# Minibinder design against a bacterial rhodanese domain-containing protein

Target sequence: MITETLQKLSPRSAYSYFDQRLKYEIGPMELKQRMDGKQSDFQLIDVRSRDSYKEGHIPGAKSVPYEEFNTLTWEFSEERENIVYCYSLTCQLAISAAKWLAERGYPVKMLVGGYDEWKKCGNPVDK

Starting minibinder: MSLARRIRRRRLLRAAMRFLRRLKRRLQRAIKRAGLADDSPAADRVKRTYNAIHAMPMRIVEAQ

Structure prediction before any mutation:
């Protein structure tokens, strides 16, 4: 029934969804501000391929390709926020990585827009 | 997967992670007490050993 389907979405559910997004997602501008302020309560996890990391990455990021998460677990922090990022806005690997970390009790956020949006904003990169 | 099985897997995962976090802290202290540089071959061996130990409880959790 069309009416029943439409009634499954409520303002309270929408509020909760968007509130959670604000908690667990971070944009390039905010991340840049935290880096400029030399905040030490987070680390960056580049979940792209190791070759992509070598071609260019966000300064200070650790290379931990998503397919190697089970074999490089020493790299994750139990106390510092693990901010994961992927290739672009549409890359599903960052969502999978964040879910993997949250499931295991690691503090985590996802960088919105990945490496591509970070570069588009004119932010610094390393090789 | 049933609700009961999902709950059991979550409980096992949490227990495994508590153990692994304690182990990692002990190994980090051992590296520090030994005066090992973080990028030294000896510290690297400790990290690889931890990573291998980490995988074993996860296989048990996933097999449930």
């Amino acid at each position: 029934m069309i009416t029943e389907t439409l009634q499954k979405l409520s303002p309270r559910s929408a509020y909760s969804y968007f509130d959670q997004r604000l908690k667990y997602e971070i944009g390039p501008m905010e991340l840049k501000q935290r880096m400029d302020g030399k905040q030490s309560d987070f680390q960056l996890i580049d979940v792209r391929s190791r070759d992509s990391y070598k071609e260019g990455h966000i300064p200070g990021a650790k290379s931990v390709p998503y397919e190697e998460f089970n074999t490089l677990t020493w790299e994750f922090s139990e106390e510092r926020e693990n901010i994961v990022y992927c290739y672009s806005l549409t890359c599903q690997l960052a969502i999978s990585a964040a879910k993997w970390l949250a499931e295991r009790g690691y503090p985590v956020k996802m960088l919105v827009g990945g490496y591509d949006e970070w570069k588009k904003c004119g932010n610094p990169v390393d090789k | 997967m049933s609700l009961a099985r999902r709950i059991r897997r979550r409980r096992l995962l949490r227990a495994a992670m508590r153990f692994l976090r304690r182990l990692k802290r002990r190994l980090q202290r051992a590296i520090k007490r030994a005066g090992l540089a973080d990028d030294s071959p000896a510290a690297d061996r400790v990290k690889r050993t931890y990573n291998a130990i980490h995988a074993m409880p996860m296989r048990i959790v996933e097999a449930q």

All structures and outcomes here were computed from predicted interfaces, not measured.

## Contacts with the target backbone

The first mutant was M17I+K24E. In binder helix 1, M17 lay against target R104 and Y106, while K24 hydrogen-bonded to the backbone of target W74 and F76 and formed a salt bridge with E78. Predicted binding was far weaker, with no reliable placement of the binder. Repulsion from target E78 was a plausible cause, although M17I may have contributed.

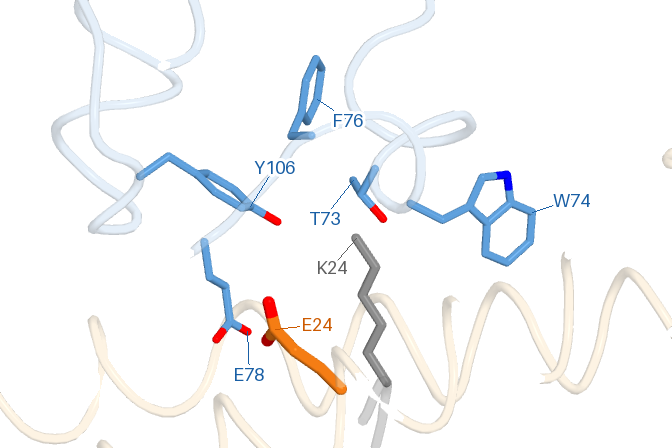
K24E near target T73, W74, F76, E78 and Y106, with the old side chain gray, the new one orange and target residues blue. These views use one predicted model apiece and draw its polar contacts as dashes; the text follows the consensus of the predictions, so the two can differ.

L13P+M17K+N51Q changed binder L13, which touched target E103 and R104, along with M17 and N51. From helix 2, N51 hydrogen-bonded to the backbone of target T71, T73 and W74. Predicted affinity decreased sharply, and the binding mode became uncertain. Proline may have disrupted helix 1, and lysine may have been repelled by target R104.

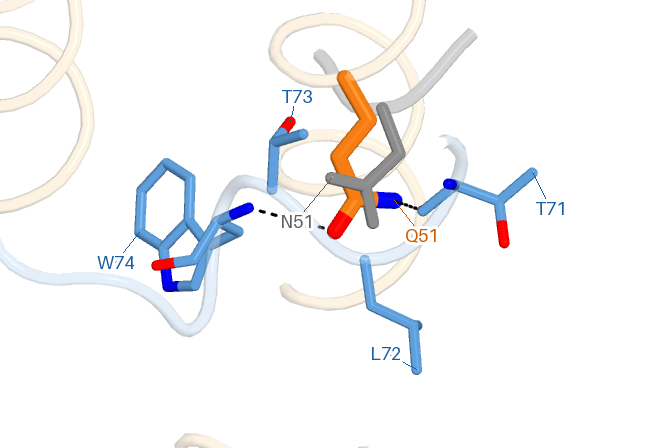
N51Q beside target T71, L72, T73 and W74.

## Around target W74 and N70

In Q28K+A37P+P57L, only binder Q28 had a steady partner, target W74; A37 sat in a loop and P57 in helix 2. The modelled interface improved greatly, and this mutant became the incumbent. K28 still touched W74, and binder H54 gained a hydrogen bond to target T73. Removing a helical proline may have steadied H54, but no swap was tested alone.

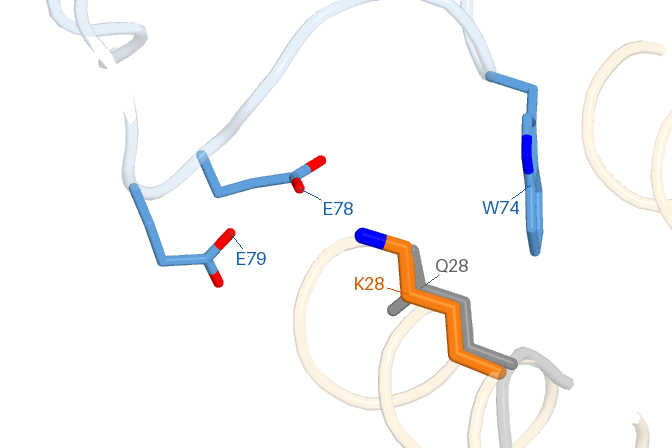
Q28K with target W74, E78 and E79.

A55P+Q64N altered binder A55, which grazed target N70, and the terminal Q64, which had no lasting contact. Predicted affinity increased, and both swaps were carried into the new incumbent. P55 brushed target N70 and T71. Binder H54 gained a hydrogen bond to the N70 backbone and packing against target N70 and W100, while it and N51 gave up hydrogen bonds to the T73 side chain. A local shift of helix 2 may have seated the histidine better.

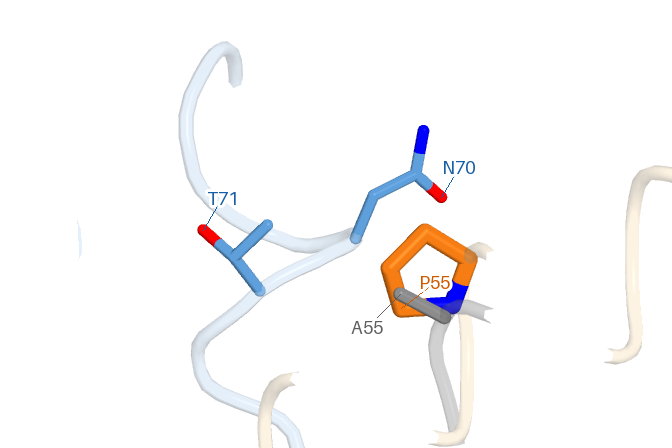
A55P next to target N70 and T71.

K28Q+K47H replaced binder lysines that met target W74 from both helices. The pair was computed to be highly unfavorable, and no dependable complex emerged. Lost packing or positive charge may have mattered, though the starting design had docked with Q28.

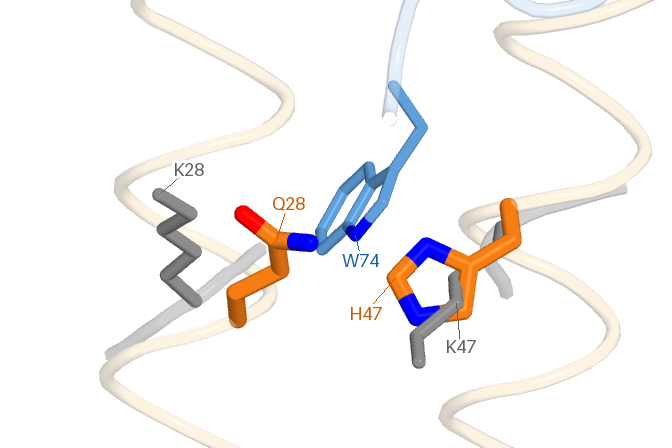
K47H+K28Q around target W74, overlaid on the incumbent's pose.

K28D+K47I+Y50N changed the same lysines plus binder Y50, which rested on target T73 and W74. Predicted binding was much weaker, with no clear docking arrangement. The swaps probably stripped cover from the tryptophan and put negative charge near target E78.

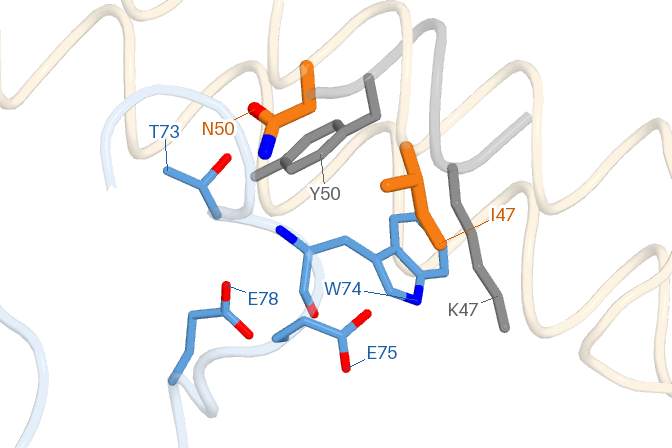
Y50N+K47I on the incumbent's pose, with target T73, W74, E75 and E78.

## Between target T73 and E78

M17L+Y50W+H54Y altered binder M17 and Y50 together with H54, which touched target N70, T73 and W100 and hydrogen-bonded to R104 and the N70 backbone. The modelled interface deteriorated badly. Y54 kept only target T73, and L17 lost target Y106. W50 hydrogen-bonded to T73 and binder K28 paired with target E78, but such gains apparently could not offset the losses.

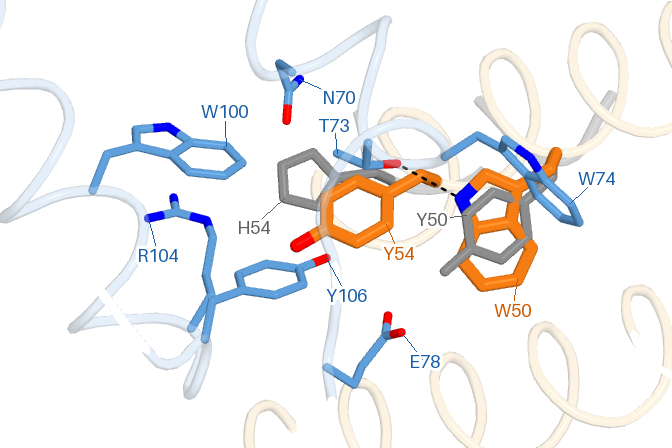
H54Y+Y50W among target N70, T73, W74, E78, W100, R104 and Y106.

R21A+Y50T+P55Q replaced binder residues lying against target E78, against T73 and W74, and loosely by N70 and T71, respectively. This mutant was expected to be a much weaker binder. A21 still reached E78 and Q55 hydrogen-bonded to the N70 backbone, but T50 lost T73, and binder H54 lost its bond to target R104. Removal of the aromatic ring was one likely cost.

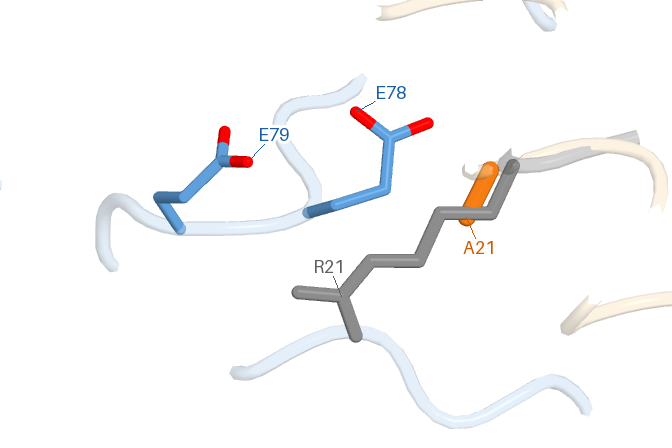
R21A beside target E78 and E79.

K24L+Y50R exchanged the binder lysine that linked target E78 to the nearby backbone, and the tyrosine over target T73 and W74. Predicted affinity decreased steeply, and the binder found no convincing position. Leucine's side chain can form neither hydrogen bonds nor salt bridges, which may explain part of the loss.

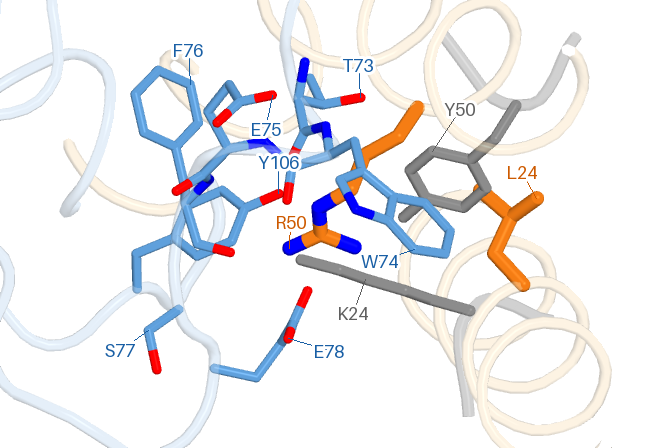
Y50R+K24L superimposed on the incumbent's pose, with target T73 through E78 and Y106.

L20M+A43V changed a residue in each binder helix, neither in regular contact with the target. Predicted binding was essentially unchanged, and the incumbent stayed. M20 grazed target T73 and binder V46 met target W74, contacts that were presumably too marginal to matter.

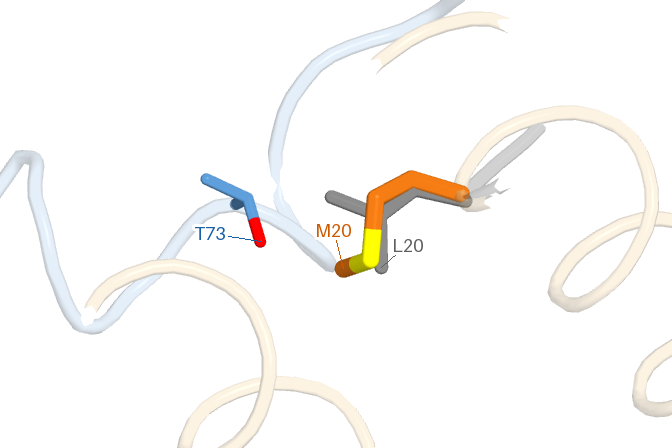
L20M near target T73.

L13H+K24Q+K47R swapped binder residues touching target E103 and R104 (L13), W74, F76 and E78 (K24), and W74 (K47). The combination was computed to be strongly unfavorable. R47 kept W74 and Q24 still hydrogen-bonded to the target backbone, while salt bridging to E78 passed to binder R21 and R25. H13 disengaged and binder H54 left target N70, suggesting that the edges of the interface had loosened.

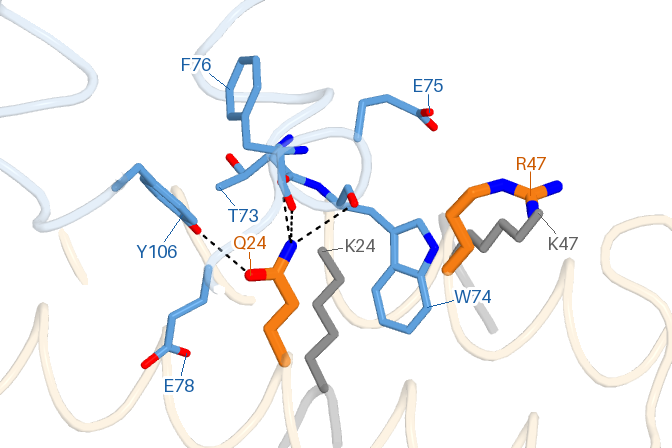
K24Q+K47R with target T73, W74, E75, F76, E78 and Y106.

L13G+I31A+Y50M trimmed binder L13, beside target E103 and R104, and binder I31 and Y50, both on target W74. Predicted binding was far weaker, leaving no trustworthy structure of the complex. Reduced hydrophobic packing and a flexible glycine in helix 1 were both possible causes.

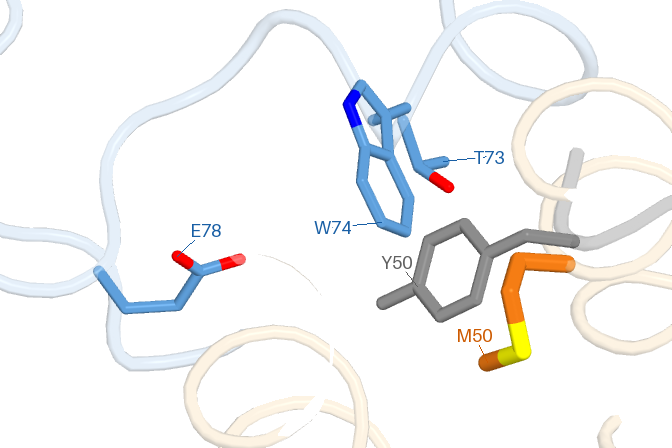
Y50M beside target T73, W74 and E78.

## Target T71 to W74 and the Y106 flank

M17V+R21H+N51D changed binder M17 by target R104 and Y106, R21 by target E78, and N51 along target T71 to W74. The modelled interface deteriorated markedly. H21 added contacts with target R104, G105 and Y106, but V17 lost Y106. D51 gained a hydrogen bond to the T73 side chain and lost that to the T71 backbone, plausibly because aspartate lacks asparagine's donor group.

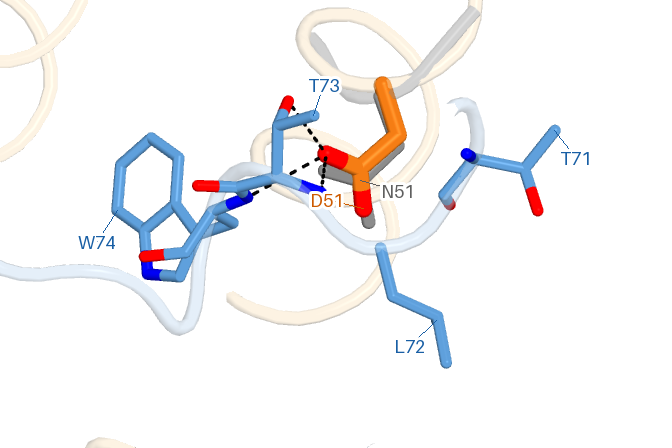
N51D against target T71, L72, T73 and W74.

K24L+L27I replaced the binder lysine paired with target E78 and a leucine lying on target W74. Predicted affinity decreased greatly, and the docking was unresolved. As with the other K24 swaps, losing the charged amine was a likely factor, though β-branched isoleucine may also have fitted poorly.

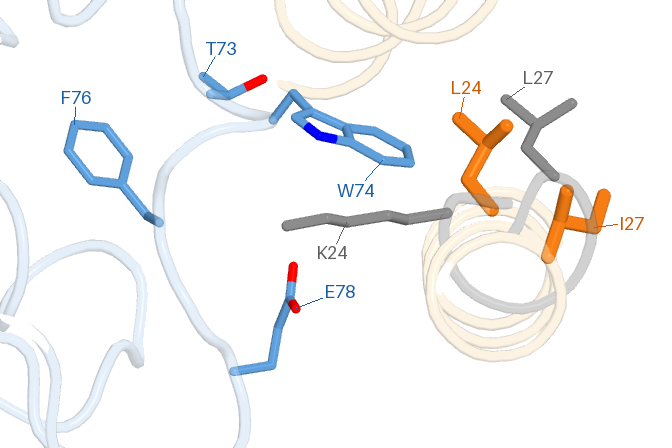
K24L+L27I with target T73, W74, F76 and E78.

R21F+K47Y put aromatic rings where the binder touched target E78 and W74. The pair was computed to be about neutral and was not kept. F21 retained E78 and added target G105 and Y106, while Y47 stayed on W74. Packing therefore seemed able to stand in for positive charge at these positions.

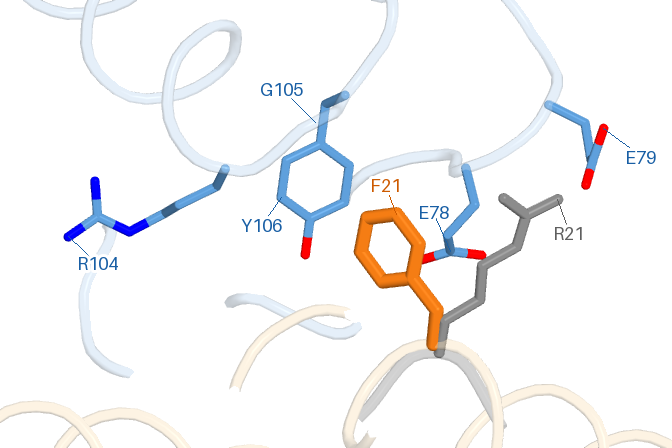
R21F among target E78, E79, R104, G105 and Y106.

I31T+Y50S+N51F altered binder I31 and Y50, both on target W74, and the backbone-binding N51. The result was expected to be a far weaker binder, and it could not be placed with confidence. The small polar residues probably exposed W74, while a phenyl ring could not replace the amide's hydrogen bonds.

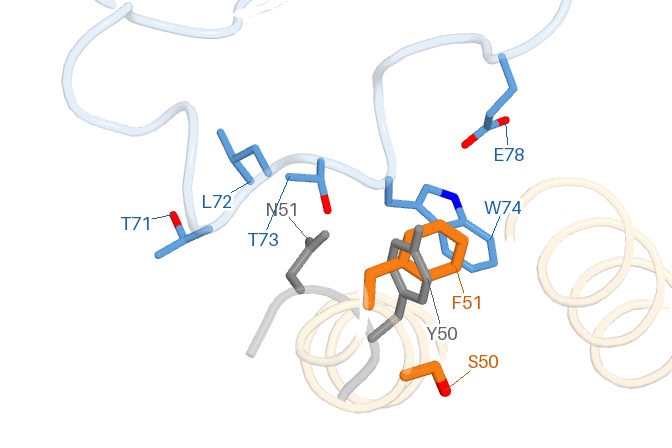
N51F+Y50S near target T71, L72, T73, W74 and E78.

L27Y+N51Q enlarged binder L27, on target W74, and N51, on the adjoining target backbone. Predicted binding was much weaker. Y27 stayed on W74, but Q51 lacked the bond to the T73 backbone, and binder H54 lost target N70 and W100. The extra bulk may have displaced helix 2.

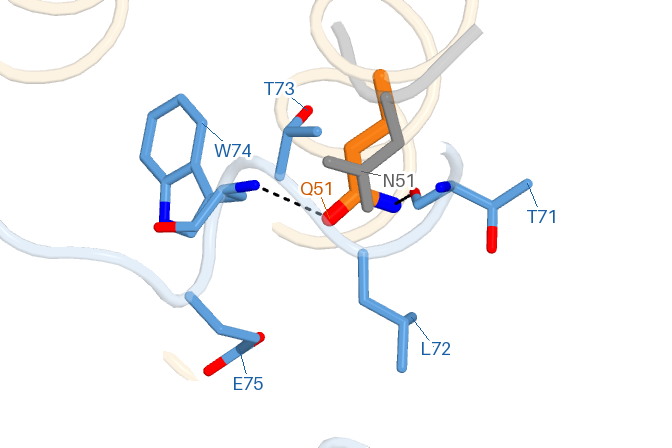
N51Q alongside target T71, L72, T73, W74 and E75.

L27A+D44Q+P55E changed binder L27 on target W74, D44 with no steady partner, and P55 at the fringe of target N70 and T71. The modelled interface deteriorated severely. The swapped residues kept the same partners, so their own contacts did not explain this. Binder N51 gained a hydrogen bond to target T73, but H54 again lost N70 and W100, suggesting an indirect effect.

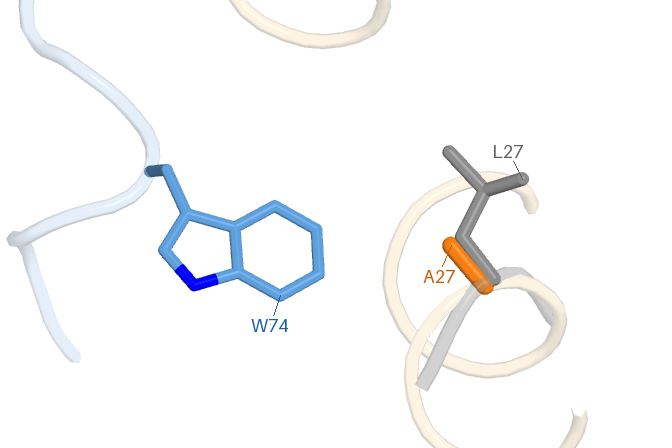
L27A beside target W74.

## The whole interface

The best design was the incumbent carrying Q28K+A37P+A55P+P57L+Q64N, with a confidently modelled interface and far stronger predicted binding than the start.

Final sequence: MSLARRIRRRRLLRAAMRFLRRLKRRLKRAIKRAGLPDDSPAADRVKRTYNAIHPMLMRIVEAN

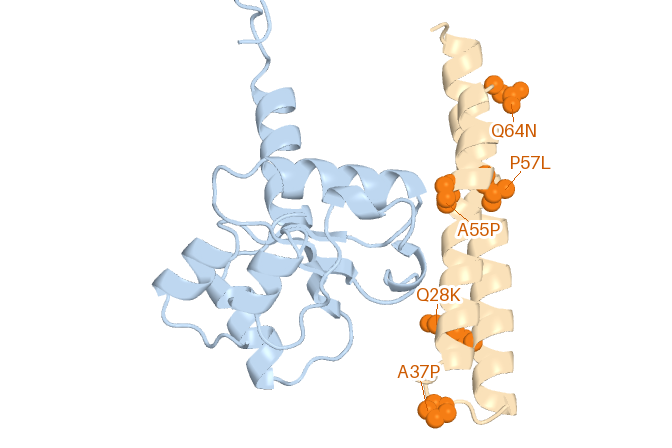
The final complex, with the target pale blue, the binder pale orange and side chains that differ from the start as orange spheres.

The predictions favored a binder that surrounded target W74 with aliphatic and aromatic surface, supplied by L27, K28, I31, K47 and Y50. They also favored specific polar groups: lysine at binder position 24 for the target backbone and E78, asparagine at 51 for the backbone of target T71, T73 and W74, and histidine at 54 reaching target N70, W100 and R104. Hydrophobic binder L13 and M17 covered the flank formed by target E103, R104 and Y106.

Because swaps came in groups, these preferences remained inferences. Predicted gains came from sets of mostly peripheral swaps that accompanied new H54 contacts, and aromatic residues at binder positions 21 and 47 were tolerated together. The predictions argued against replacing binder K24, Y50 or N51, shrinking the side chains around target W74, disturbing binder L13 and M17, or drawing H54 away from target N70.